Scientist: The target is the tRNA-binding domain of the phenylalanine--tRNA ligase beta subunit from Helicobacter hepaticus.

Its sequence is: LKMPQKVVVGKILSLTPHPDADKLNVCKVSIGSQELQIVCGANNVKANQYVAVALEGAVIPHTKSGEIVIKQTNLRGIESCGMLCSSVELGLPKINDGIMVLDSTAGHLELGVELG

The starting minibinder, 74 residues long, is: GLPRVLREVLREARRRARRAGMSRRQARRFVNDARNAFRMIAGIVGDPNDLDLIRDDSLEWLEANVGEAAAAPD

In silico complex, binder last:
Amino acid sequence: LKMPQKVVVGKILSLTPHPDADKLNVCKVSIGSQELQIVCGANNVKANQYVAVALEGAVIPHTKSGEIVIKQTNLRGIESCGMLCSSVELGLPKINDGIMVLDSTAGHLELGVELG
Amino acid sequence: GLPRVLREVLREARRRARRAGMSRRQARRFVNDARNAFRMIAGIVGDPNDLDLIRDDSLEWLEANVGEAAAAPD
């Protein structure tokens, strides 16, 4: 499988509703070496999930809206420093409704390791 | 859908670039950045059917970024 570069294992440490956008959550996500603030609108985000984190500079070429270059983006006053990806965005079969949740029981997941 | 909303946002981006007095190169860069921002916003929102949210946040992005884009080196 061809996986985009700069997509790594992360863990959602906590999340709070976005103050000015009802469908969005502001997530604190660890990639081991650092913690990132990432805004996400998926229904299935929860604390303690292992997730696929697209870091700044990642190129996600074939999303429904087209090619995305991941950049720090301000959404109604809240900075988002990456994107939590669905399996389909990464070129995999659909696994979840929403972001892809990695199964930590199927093997050892190491934060910050590229999925590719 | 998303293609129509993107066209609307980019039309507005071009209008704002003209109003701000951007050169052709500045305007082209601004429109390209707006396209990427739209796509980022759609990805962050997650549900492509939330068109009003995607449009409104994209328009907010234009307002927040037009000044810096107009001041950027040609």

What is the site like?

Colleague: Target strands supply hydrophobic residues, including V39, I68, I70, L75 and M83, while loops supply the positively charged K23 and R76. The binder meets them mainly through helices 2 and 3. Every structure and binding effect here is computed, not measured.

Scientist: What does the mutation M40F do in binder helix 2?

Colleague: It is predicted to be deleterious, so the start remains the running best. M40 lies against target I68 and I70. A rigid ring may fit there less easily, but this design has no reliably modelled pose to confirm that.

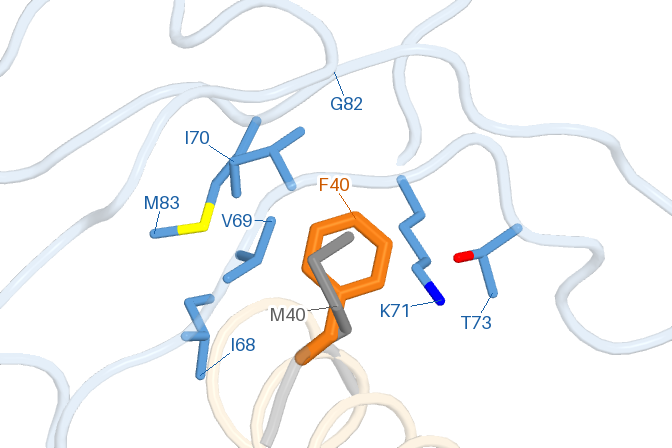
M40F, with the old side chain gray, the new one orange, and target residues including I68 and I70 blue. Throughout, dashed lines are the polar contacts of just the one model drawn; the discussion ignores those that don't recur across predictions.

Scientist: And G43A, along the same helix?

Colleague: Predicted binding is greatly improved, making this the running best. Glycine only grazes target M83, whereas alanine rests against T63 and M83, and binder I44 also reaches M83. The methyl group probably fills a small gap and may steady the helix.

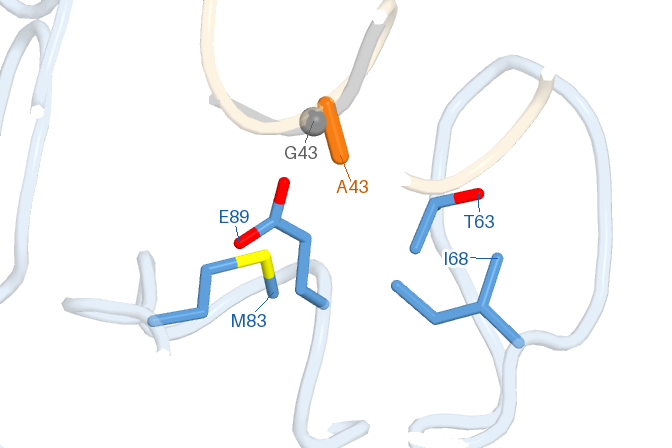
G43A beside target T63 and M83.

Scientist: What about L53Y in helix 3?

Colleague: It comes out behind in the prediction. Leucine touches target A21, L24 and R76. Tyrosine loses L24, and binder D56 loses its salt bridge to R76. The hydroxyl may sit awkwardly in this partly nonpolar patch.

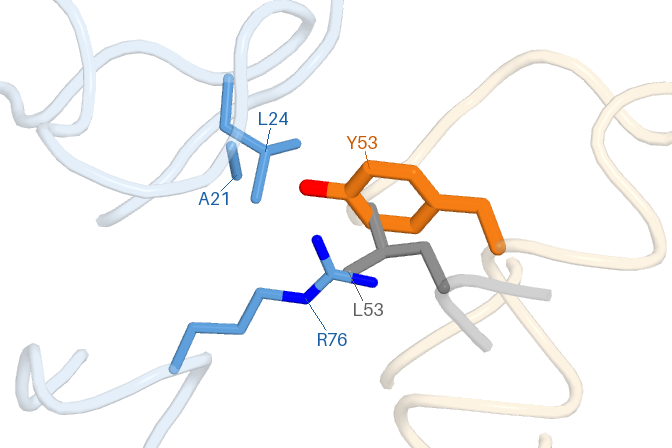
L53Y with target A21, L24 and R76.

Scientist: And L53F?

Colleague: That is predicted to be beneficial and joins G43A in the running best. Phenylalanine keeps leucine's contacts with target A21, L24 and R76. Binder D56 loses its salt bridge here too, which points to the hydroxyl as tyrosine's problem.

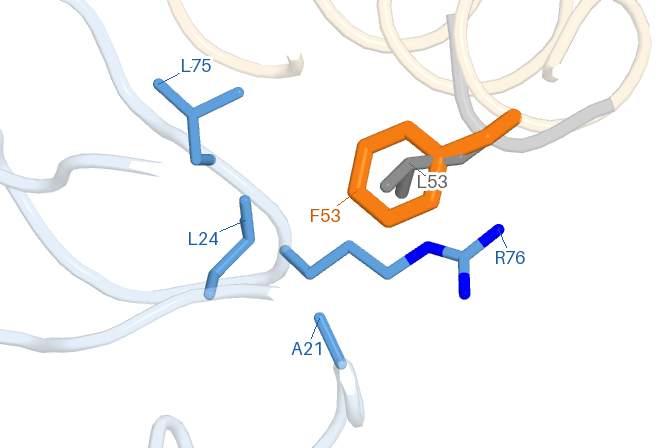
L53F with target A21, L24, L75 and R76.

Scientist: How does A43L fare?

Colleague: It is predicted to be severely damaging. Leucine adds target I68 and E89 to alanine's partners, but binder R39 loses target G66, binder I44 loses target M83, and binder D57 loses its salt bridge to target R76. The bulk probably displaces the surrounding interface.

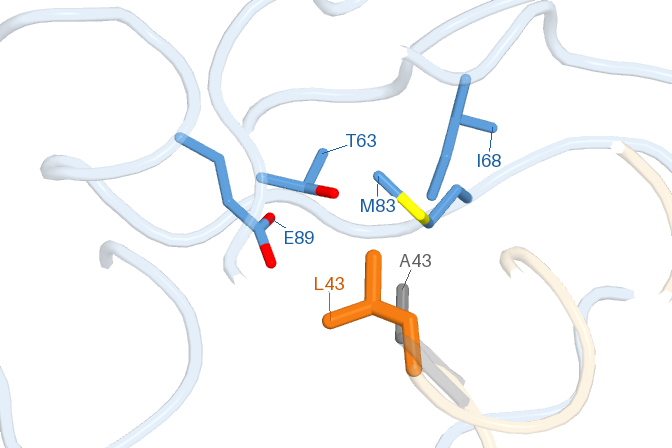
A43L among target T63, I68, M83 and E89.

Scientist: What happens with A64E in helix 3?

Colleague: Predicted binding is reduced. Neither alanine nor glutamate touches the target consistently, so the contacts leave this unexplained.

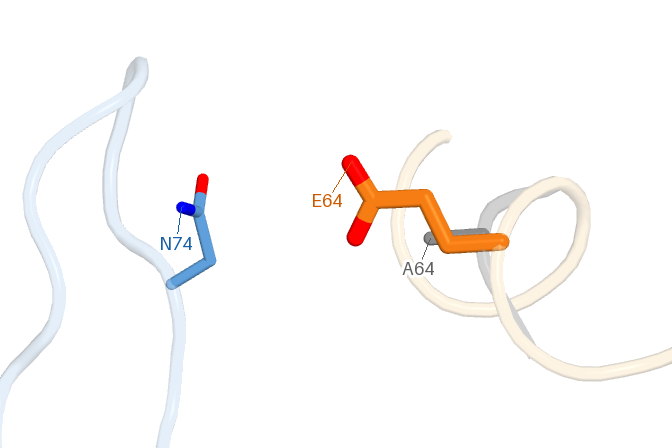
A64E with target N74.

Scientist: And D57L, also in helix 3?

Colleague: It comes out far ahead in the prediction and becomes the running best. Aspartate forms a salt bridge with target R76 and hydrogen-bonds to its backbone. Leucine instead leans against R76, plausibly suiting the nonpolar stretch of that side chain.

Elsewhere, binder P48 gains contact with target K64, and binder D50 and F53 with target K23, so a shift in fit may contribute. Binder R39 and I44 lose target G66 and M83 respectively, and binder D47 loses its salt bridge to K23.

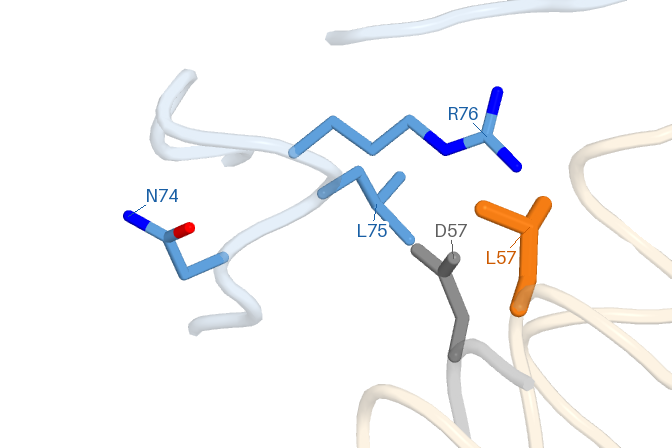
D57L beside target N74, L75 and R76.

Scientist: What does F53Q do on that background?

Colleague: It is predicted to be neutral, and F53 stays. The ring's contacts with target A21, K23 and L24 give way to contact with target D22, including a hydrogen bond to its backbone. Binder D50 also loses its packing and salt bridge with K23. The new polar interaction may offset those losses.

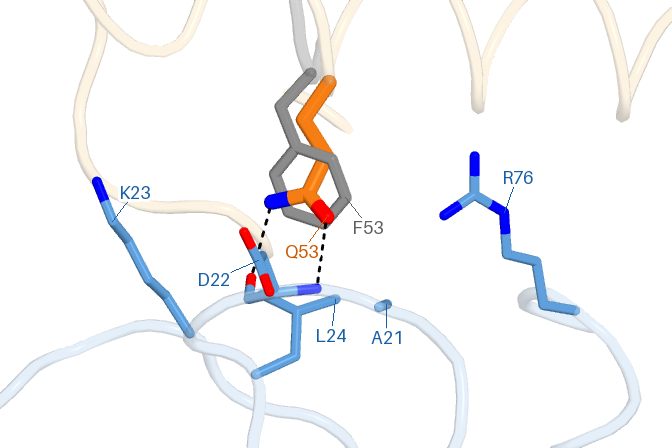
F53Q with target A21, D22, K23 and L24.

Scientist: How about D56E in helix 3?

Colleague: Predicted binding is essentially unchanged, so D56 remains. Aspartate only brushes target R76, while the longer glutamate forms a salt bridge with it. That pairing may barely repay the cost of shedding water.

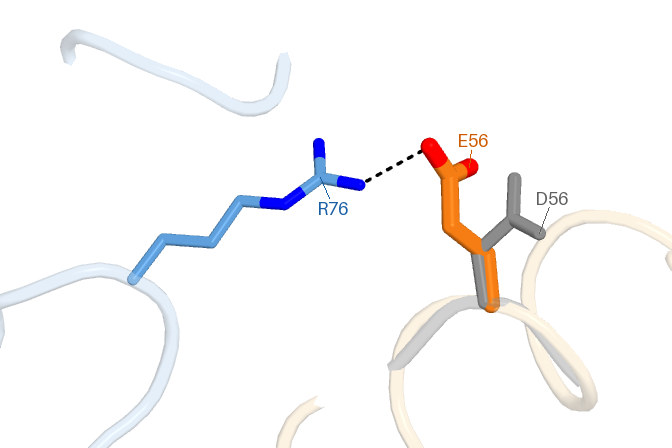
D56E beside target R76.

Scientist: And M40Q?

Colleague: It is predicted to be tolerated, though it is not carried forward. Methionine touches target I68, I70, K71 and T73. Glutamine still meets both isoleucines and hydrogen-bonds to T73 and the K71 backbone, while binder R39 and I44 regain target G66 and M83. Taken with M40F, this suggests that a slender, flexible shape matters more than hydrophobicity.

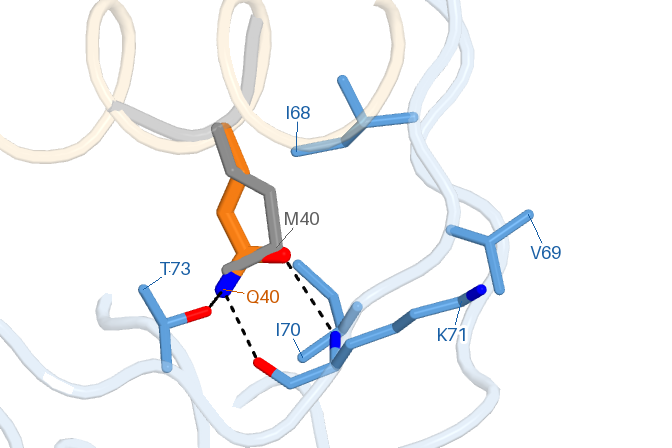
M40Q with target I68, I70, K71 and T73.

Scientist: What does A43H do?

Colleague: It is predicted to be deleterious. Histidine keeps target M83 and hydrogen-bonds to target E89 and the L84 backbone, but loses alanine's contact with T63. Binder R39 gains contacts too, yet the ring, like leucine, is probably too large here.

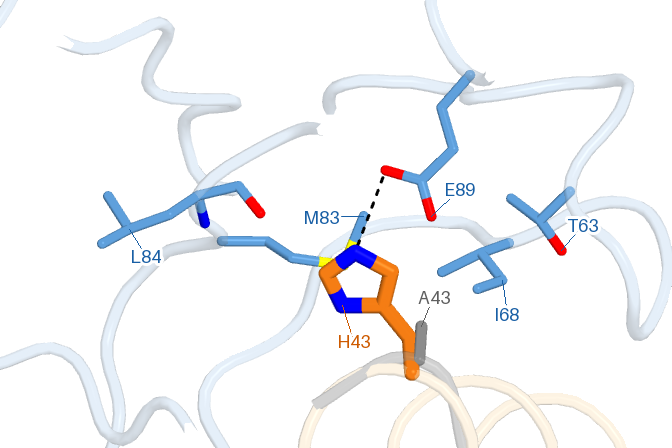
A43H among target T63, M83, L84 and E89.

Scientist: And D52E in helix 3?

Colleague: That is predicted to be neutral, and D52 stays. Neither residue makes lasting contact with the target, and the charge is the same.

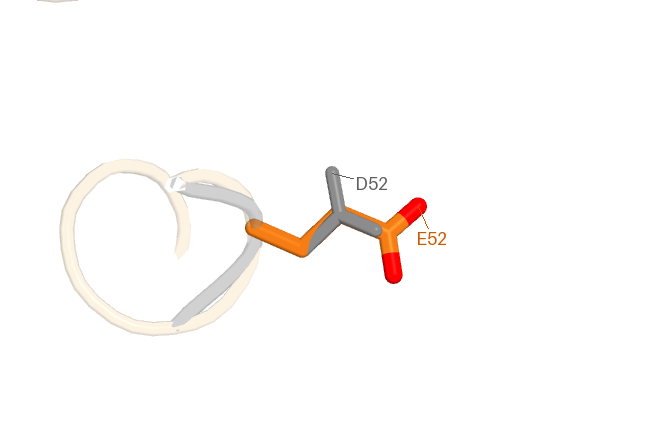
D52E, with no target residue near enough to draw.

Scientist: What about N36I in helix 2?

Colleague: Predicted binding is sharply reduced. Asparagine lies against target V69 and hydrogen-bonds to its backbone. Isoleucine's side chain cannot make that bond and touches target K71 instead. Binder M40 loses target I68 while binder L2 gains target K64, suggesting that the binder slips.

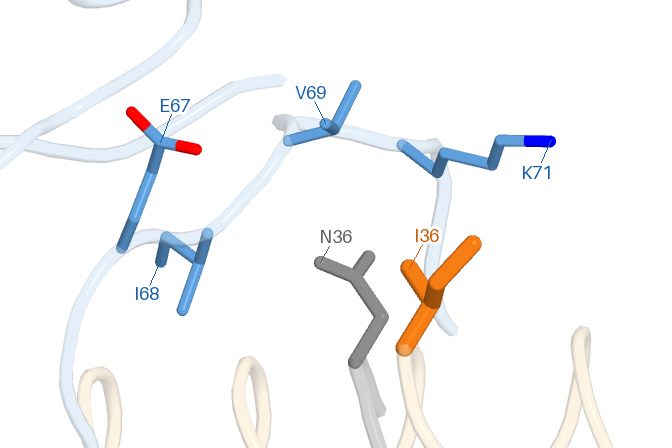
N36I beside target I68, V69 and K71.

Scientist: And N36E?

Colleague: This design comes out behind in the prediction. Glutamate trades the bond to target V69 for a salt bridge with target K71. Binder L2 again meets target K64, but binder M40 and A43 lose target I68 and T63 respectively. Both replacements lack asparagine's side-chain hydrogen-bond donor, which may help position the helix.

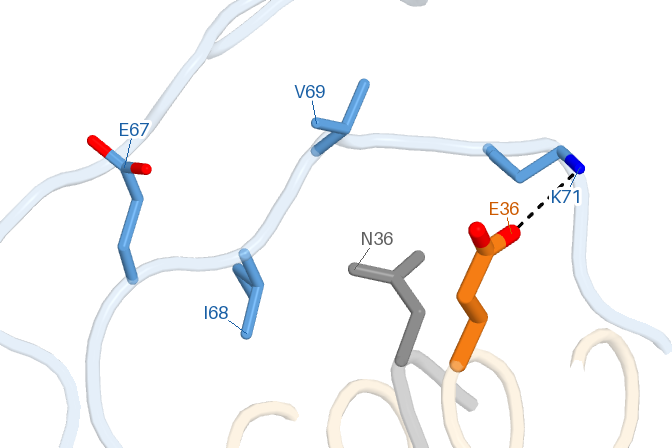
N36E beside target I68, V69 and K71.

Scientist: How does L6S fare in helix 1?

Colleague: Predicted binding is about the same, and L6 is kept. Serine gives up leucine's contact with target S65, while binder R39 and I41 gain target G66 and L75 respectively. The lost contact appears dispensable.

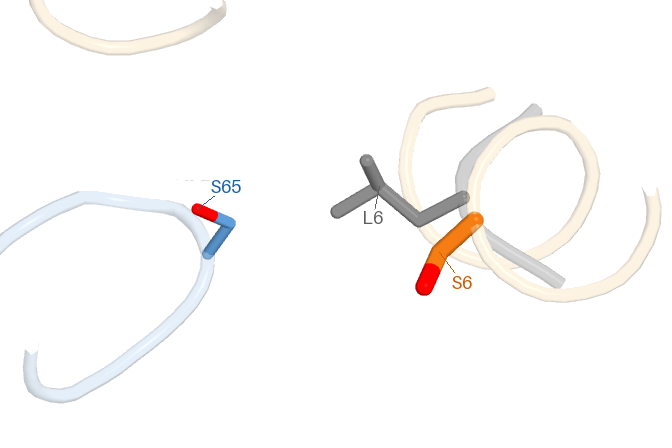
L6S with target S65.

Scientist: And I41L in helix 2?

Colleague: It is predicted to be tolerated, without displacing the running best. Isoleucine hardly reaches target L75, whereas leucine settles against it, and binder R39 gains target G66. This extra contact seems to add little.

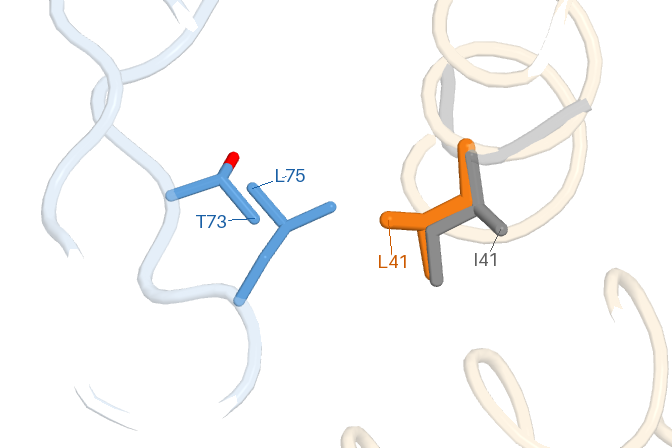
I41L with target T73 and L75.

Scientist: Which design is best overall?

Colleague: The one carrying G43A, L53F and D57L. It comes out far ahead of the start in the prediction, with a confidently modelled interface.

Its sequence is: GLPRVLREVLREARRRARRAGMSRRQARRFVNDARNAFRMIAAIVGDPNDLDFIRDLSLEWLEANVGEAAAAPD

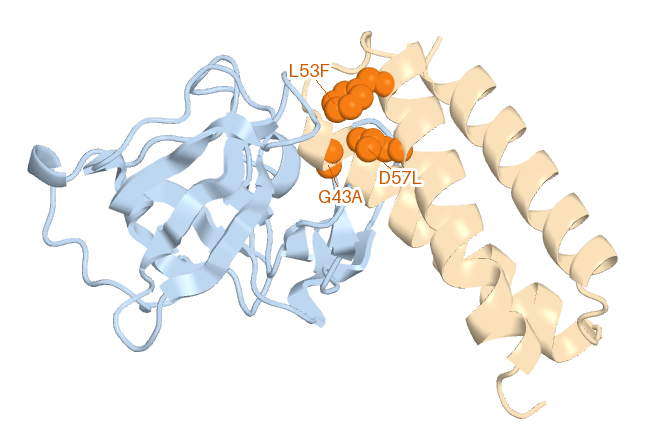
The final complex, with the target pale blue, the binder pale orange, and the side chains changed by G43A, L53F and D57L as orange spheres.

Scientist: So what does this target want from a binder?

Colleague: Along binder helix 2, the predictions favor asparagine at 36 to bond with the target V69 backbone, flexible methionine or glutamine at 40 against target I68 and I70, and a small alanine at 43 against target T63 and M83. Binder R39 and I44 add packing and hydrogen bonds to the target backbone, though no mutation tests them.

On helix 3, they favor leucine over aspartate at 57, against target R76. At 53, phenylalanine against target A21, K23 and L24 does well, and glutamine matches it in the L57 background. Binder D50 and E60, also untested, form salt bridges with target K23 and R76 respectively.

The predictions argue against bulk or glycine at binder position 43, phenylalanine at 40, isoleucine or glutamate at 36, tyrosine at 53, and glutamate at 64. Despite the site's positive charges, they favor a close fit over additional salt bridges.